Researcher: The target is CdiI from Gammaproteobacteria: MNIIYFWYGENGNKEPGCRSDVLSDDGLDLLACLFTDHGGQKYESSLAWLDEGLSRVNQVELGTLKVSDWSRDSWGVELKNGMARIYSLYDEDCSIAIALDDFKKALLGWEKFIQAG

The starting nanobody is: QLQLVESGGGLVQPGGSLRLSCEASGSTFLIKEMAWYRQAPGKQRELVAWIADEDIRKYADSVKGRFTISRDNAKNTVYLQMNSLRPEDTAIYYCAAHLLPSARARLHWGKGTPVTVSS

Co-folded model of the target and the binder:
């Protein structure tokens, strides 16, 4: 799994982005859709929610929870059985599953990238 | 109405070089980002290289230092210079574009150009 992180825009008005090869059957980057889904808010307002996402990943990984869900405005992820299923809140046929460990690494990298900027 | 046409693929010996081209036509003014992906038989399509506005470039770890992505905006063309080719670089190489208004939009794909690296 490959993922890259980058900044769009100019100083003082930049926005974080990412690209991966976690693609739906018709070529939609579902990991990027989930990570960049800030519900129309500035990305800084979602940092606490990224921490909550990481907490839920850790709880499923440790077995404290059998299943957890972490959803944003239009996209979510179901965490279960060592897997992370990224899905659209509006199209149940639009989803992909990846290894929980790969999702954890990607989410941690996303949060660290945003915090460093 | 966006169309992407790849060219420049072929058969090459290990250690050789190829330059891939992707020419865009149609609604090209909407293109914000372009990328190269590749797919070997029986494997998932993987991101290889990516280029956006201001010539920001990113690469997969497996190709860093060997591949270079570039573009010519006057020709609506993106290039992938592939040097020091290895047998594991054998794949169909696909050009992809993200259009405005959202970088999260679906990728628009070319048909691909095959690259075979064989001793």
């Amino acid at each position: 799994m490959n993922i890259i992180y980058f900044w769009y825009g100019e100083n003082g008005n930049k926005e974080p982005g990412c690209r991966s090869d976690v693609l739906s059957d018709d070529g939609l980057d579902l990991l990027a859709c989930l990570f960049t889904d800030h519900g129309g808010q500035k990305y800084e307002s979602s940092l606490a929610w990224l921490d909550e996402g990481l907490s839920r990943v850790n709880q499923v990984e440790l077995g404290t929870l059998k299943v957890s869900d972490w959803s944003r405005d239009s996209w979510g992820v179901e965490l279960k059985n060592g897997m992370a299923r990224i899905y659209s809140l509006y199209d149940e046929d639009c989803s992909i599953a990846i290894a929980l460990d790969d999702f954890k690494k990607a989410l941690l990298g996303w949060e660290k990238f945003i915090q460093a900027g | 109405q966006l169309q992407l046409v790849e060219s420049g693929g072929g058969l090459v010996q290990p250690g050789g070089s190829l330059r891939l081209s992707c020419e865009a036509s149609g609604s090209t003014f909407l293109i914000k980002e372009m990328a190269w992906y590749r797919q070997a038989p029986g494997k998932q399509r993987e991101l290889v290289a990516w280029i956006a506005d201001e010539d920001i470039r990113k690469y997969a770890d497996s190709v860093k230092g060997r591949f270079t992505i570039s573009r010519d905006n006057a020709k609506n063309t993106v290039y992938l210079q592939m040097n020091s080719l290895r047998p594991e670089d054998t794949a169909i190489y696909y050009c992809a574009a993200h259009l405005l208004p959202s970088a999260r939009a679906r990728l628009h794909w070319g048909k691909g150009t095959p690259v075979t690296v064989s001793s």

Modeller: All structures and binding changes here come from computational predictions of each variant's interface, not from measurements.

Researcher: What does W50S+R106S do to the nanobody?

Modeller: It is predicted to diminish binding sharply. Binder W50 in CDR2 rests against target I4, F6 and R19, while R106 in CDR3 contacts target L28 and forms a salt bridge with D26. The candidate has no reliable placement, plausibly because serines supply neither the bulk nor the charge.

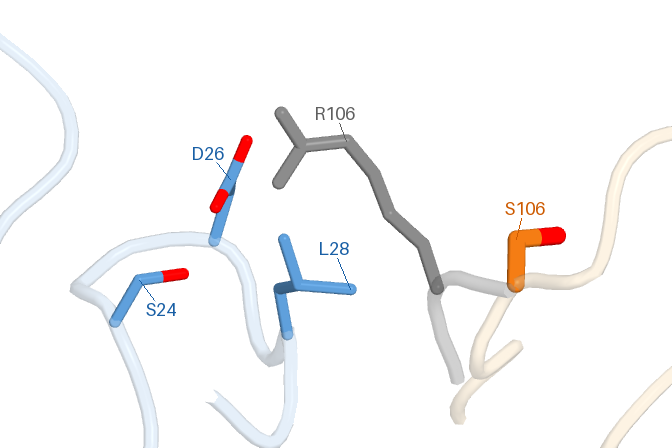
R106S is overlaid on the earlier pose near target D26 and L28, with the old side chain gray, the new orange and target residues blue. Each close-up shows one of several predicted models, with close polar atoms joined by dashes; the description keeps to bonds found in a majority of the models.

Researcher: And K32Y+H98E?

Modeller: That is expected to enhance affinity greatly, and becomes the incumbent. Binder H98 simply lies against target R19, whereas glutamate forms a salt bridge with it. In CDR1, tyrosine keeps lysine's contact with target Y8, perhaps suiting that aromatic neighbour better. Either mutation could drive the gain.

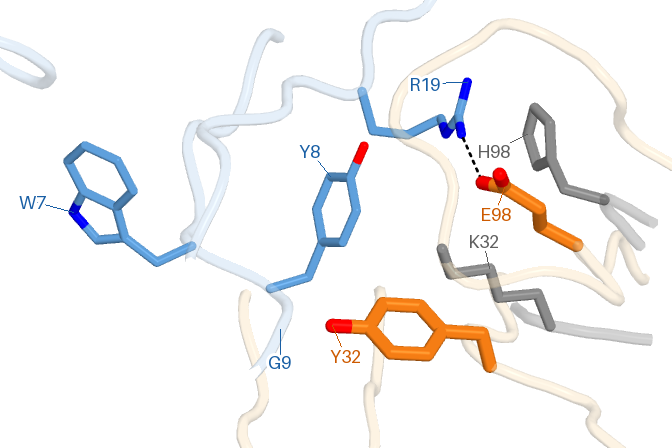
K32Y+H98E is shown with target Y8 and R19.

Researcher: What about adding Y32F+E98D+R104G?

Modeller: This candidate ranks higher, so all three carry forward. Binder F32 reaches target F6 as well as Y8, extending the aromatic packing, and the shorter D98 retains the bridge to target R19. G104 loses arginine's backbone hydrogen bond to R19, but removing a positive charge nearby may compensate.

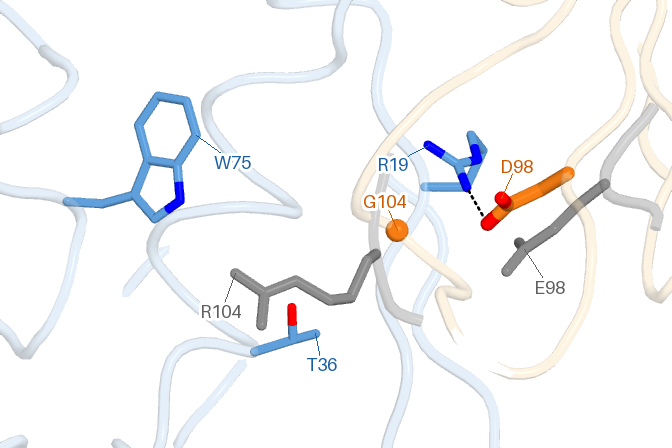
R104G and E98D appear with target R19, T36 and W75.

Researcher: How does F32Y+E33K fare?

Modeller: It is predicted to bind far more weakly, with no dependable bound arrangement. In the incumbent, binder E33 forms a salt bridge with target R19, which lysine would probably repel. Tyrosine at 32 works in an earlier incumbent, making the charge reversal the likelier cause.

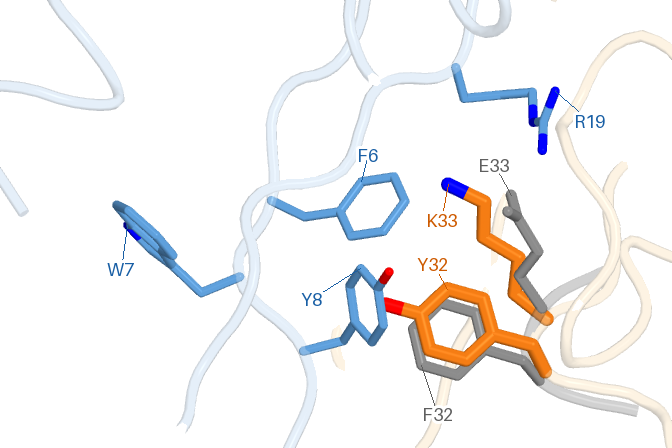
F32Y+E33K is superimposed on the earlier pose beside target F6, Y8 and R19.

Researcher: And isoleucine at both, F32I+E33I?

Modeller: That ranks lower. Binder I32 keeps target F6 but loses Y8, and I33 trades the salt bridge for packing against target F6 and R19. The nanobody shifts, and its framework Y37 loses a hydrogen bond to the backbone of target S20. Extra contacts from binder W50 apparently cannot compensate.

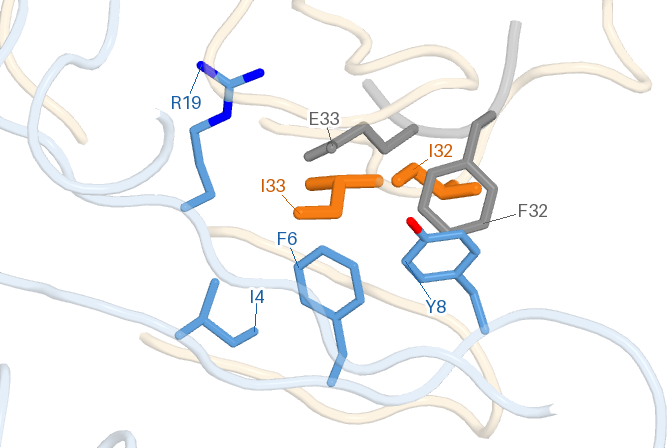
F32I+E33I is drawn with target I4, F6, Y8 and R19.

Researcher: What happens with E33H+L107S?

Modeller: Expected affinity drops steeply. Binder E33 pairs with target R19, and L107 in CDR3 lies against that same arginine. Mostly neutral histidine and small serine would weaken both interactions, which may explain why no convincing complex emerges.

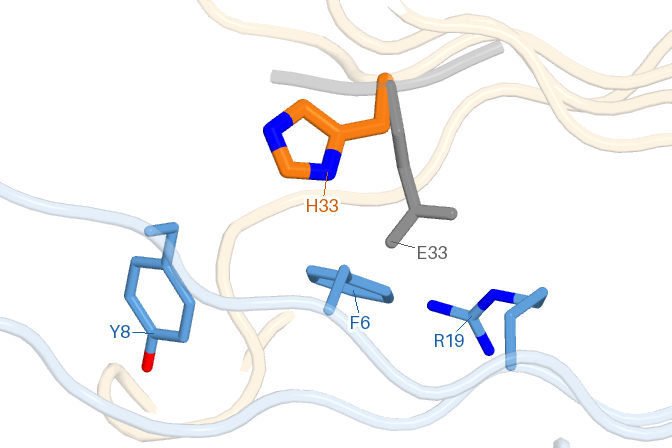
E33H is placed on the earlier pose near target F6, Y8 and R19.

Researcher: And E33M+G104S+L107V?

Modeller: It ranks far lower. Binder M33 meets target F6 and R19 without a salt bridge, the shorter V107 only grazes R19, and W50 loses its contact there. Binder S104 gains a hydrogen bond to target T36, seemingly too little to offset the looser hold on the arginine.

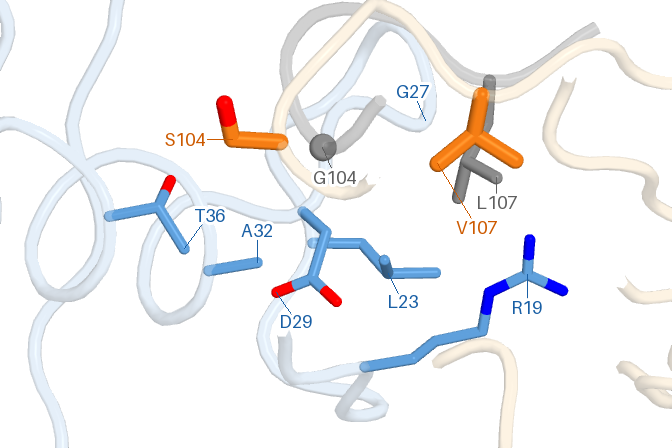
G104S and L107V appear among target R19, G27, D29 and T36.

Researcher: What does E33R+I56K give?

Modeller: Much weaker predicted binding, and an uncertain placement. Binder I56 has no consistent target contact, so suspicion falls on R33, which would confront target R19 with another positive charge where the incumbent offers an acid.

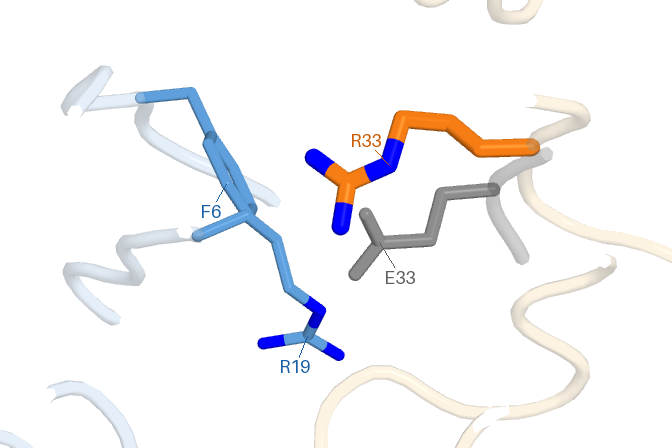
E33R is shown beside target F6 and R19.

Researcher: How about D98R+R106P?

Modeller: The pair is expected to reduce affinity severely, and no trustworthy pose results. Arginine at binder 98 replaces another acidic partner of target R19 with a like charge. Proline may also distort CDR3 where R106 leans on target L28.

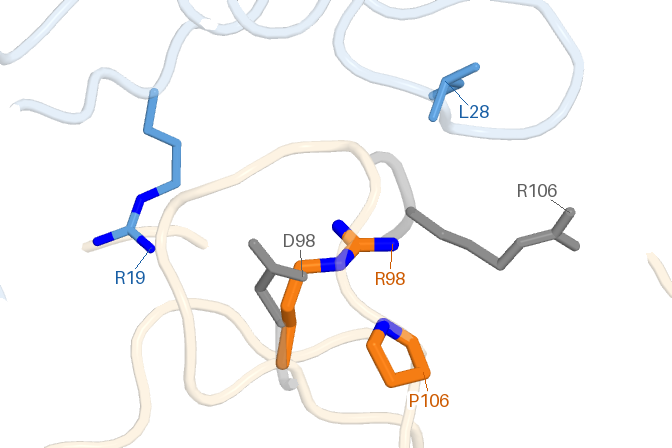
D98R+R106P is drawn with target R19 and L28.

Researcher: And E33F+D98E?

Modeller: This candidate ranks much lower. Binder E98 preserves a salt bridge to target R19, but F33 gives up the other and merely brushes target F6. An acid at 98 apparently cannot stand in for one at 33.

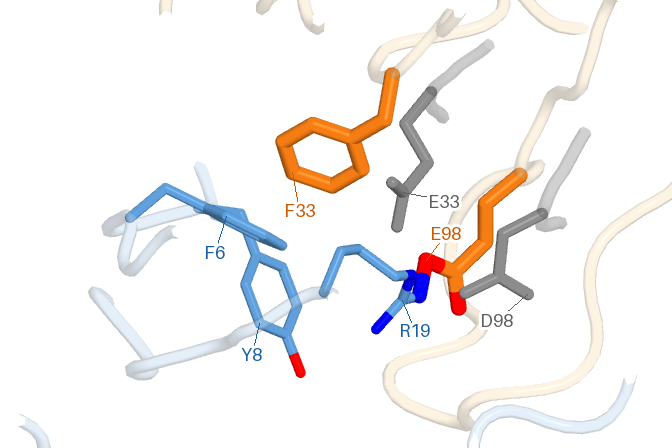
E33F+D98E appears beside target F6, Y8 and R19.

Researcher: What about two tyrosines, E33Y+R106Y?

Modeller: They are predicted to diminish binding greatly. The incumbent's E33 and R106 engage target R19 and L28 respectively, but the candidate's placement is too uncertain to assign new contacts. Losing the charge at 33 is again a plausible cause.

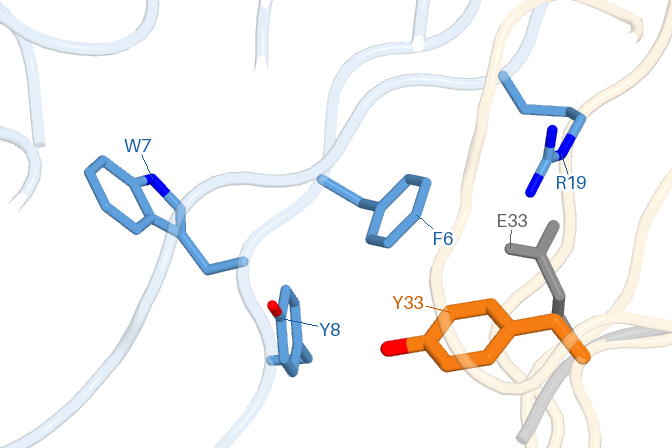
E33Y is overlaid on the earlier pose with target F6, Y8 and R19.

Researcher: How does A105I+L107K compare?

Modeller: It ranks far below the incumbent. Binder 105 only skims target L28 with either side chain. At 107, leucine's packing against target R19 gives way to a nearby positive charge, a likely source of repulsion. Framework R45 and W109 also lose contact with target L23 and G27, respectively.

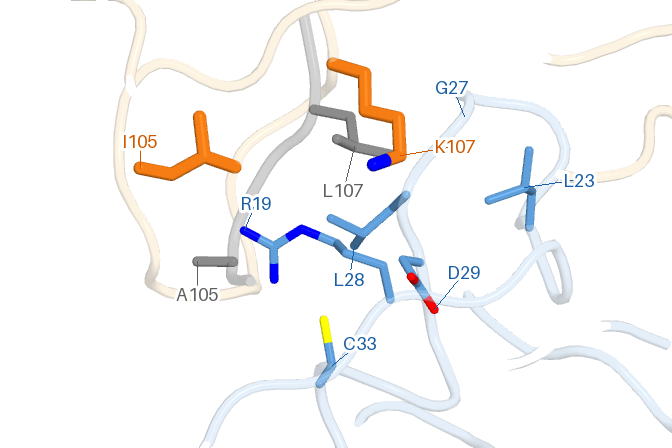
A105I+L107K is shown among target R19, L28 and C33.

Researcher: And I56K+A105I+L107K?

Modeller: That too is predicted to bind much more weakly, now without a credible pose. The extra lysine replaces a residue with no stable target contact, and presumably does nothing to relieve repulsion between binder K107 and target R19.

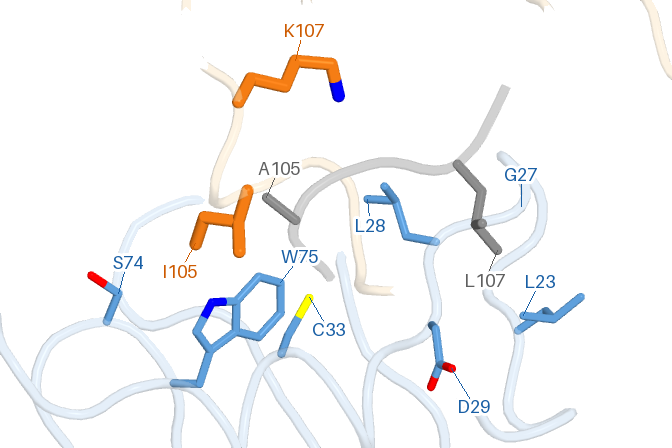
A105I and L107K appear with target G27, L28, D29 and C33.

Researcher: What comes of F32Y+E54D+L107R?

Modeller: It is expected to reduce affinity. Binder Y32 keeps target Y8 but loses F6, while R107 replaces leucine's packing with a like charge beside target R19. Both could contribute. Neither acid at binder 54 makes lasting contact with the target.

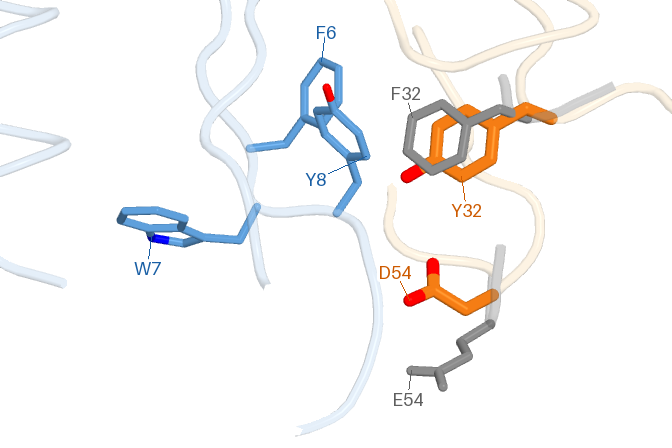
F32Y and E54D are drawn with target F6, W7 and Y8.

Researcher: And F32Y+L107K?

Modeller: Predicted binding falls sharply, leaving the docking unresolved. The mutations alter the contacts with target F6 and Y8 and with R19, and repulsion from R19 is again plausible. The contacts don't explain why this candidate fares worse than the one carrying R107.

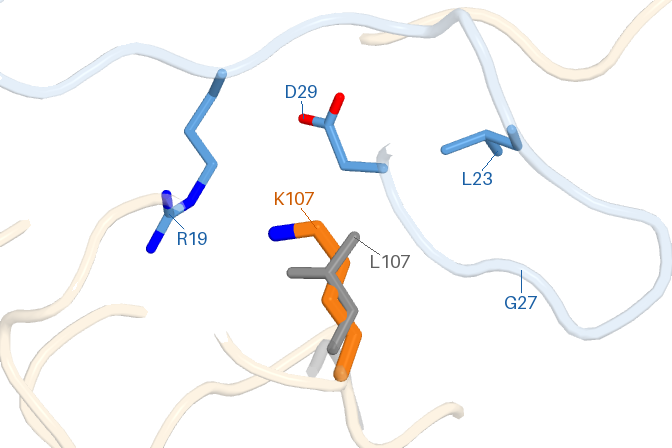
L107K is shown near target R19, L23, G27 and D29.

Researcher: What about D98T+A103T?

Modeller: It is predicted to boost binding, and becomes the incumbent. Binder T98 surrenders the salt bridge and hardly reaches target R19. However, T103 makes a backbone hydrogen bond to R19 where A103 has no persistent contact, and binder A105 gains packing against target D29. CDR3 may settle more favorably, though neither threonine can be credited alone.

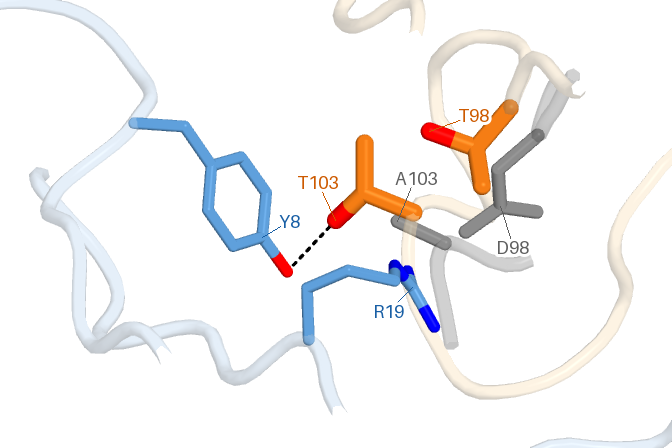
D98T+A103T appears with target Y8 and R19.

Researcher: And E33W+W50R+T103Y?

Modeller: It ranks far lower, with no well-defined complex. All three original residues engage target R19. Tryptophan removes the acid at 33, arginine puts positive charge where W50 also covers target I4 and F6, and bulky Y103 may disturb the backbone hydrogen bond.

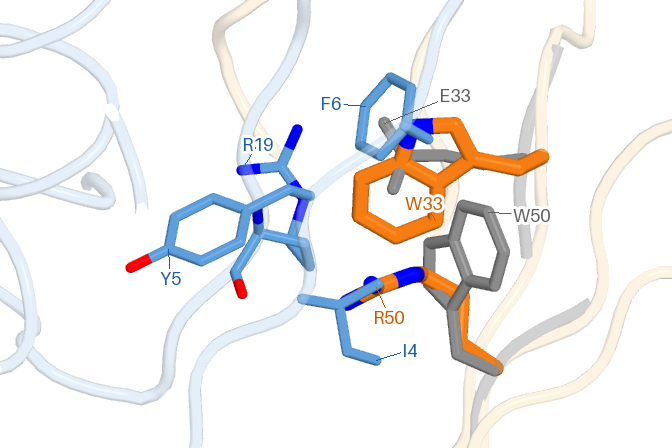
W50R and E33W are superimposed on the earlier pose near target I4, F6 and R19.

Researcher: Which design is best overall?

Modeller: The one carrying K32F+H98T+A103T+R104G relative to the start. It is predicted to bind far more tightly, with a confidently modelled interface: QLQLVESGGGLVQPGGSLRLSCEASGSTFLIFEMAWYRQAPGKQRELVAWIADEDIRKYADSVKGRFTISRDNAKNTVYLQMNSLRPEDTAIYYCAATLLPSTGARLHWGKGTPVTVSS

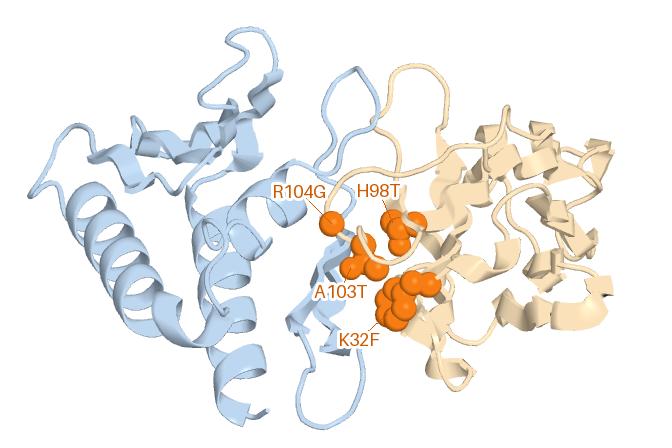
The whole complex shows the target in pale blue and the binder in pale orange, with side chains that differ from the start as orange spheres.

Researcher: So what does this target want from a binder?

Modeller: The predictions favor surrounding target R19, on a strand, with glutamate at binder 33, tryptophan at 50, leucine at 107 and backbone hydrogen bonds from T103 and G104. An acid at 98 is dispensable in that setting. Phenylalanine at 32 suits target F6 and Y8.

The favored design also retains framework Y37, R45, L47 and W109 along target D21, L23 and G27, while its A105 and R106 cover target L28.

The predictions argue against replacing E33 or W50, shrinking L107, or putting lysine or arginine near target R19 at 33, 98 or 107. Because the mutations come in combinations, each of these preferences remains an inference.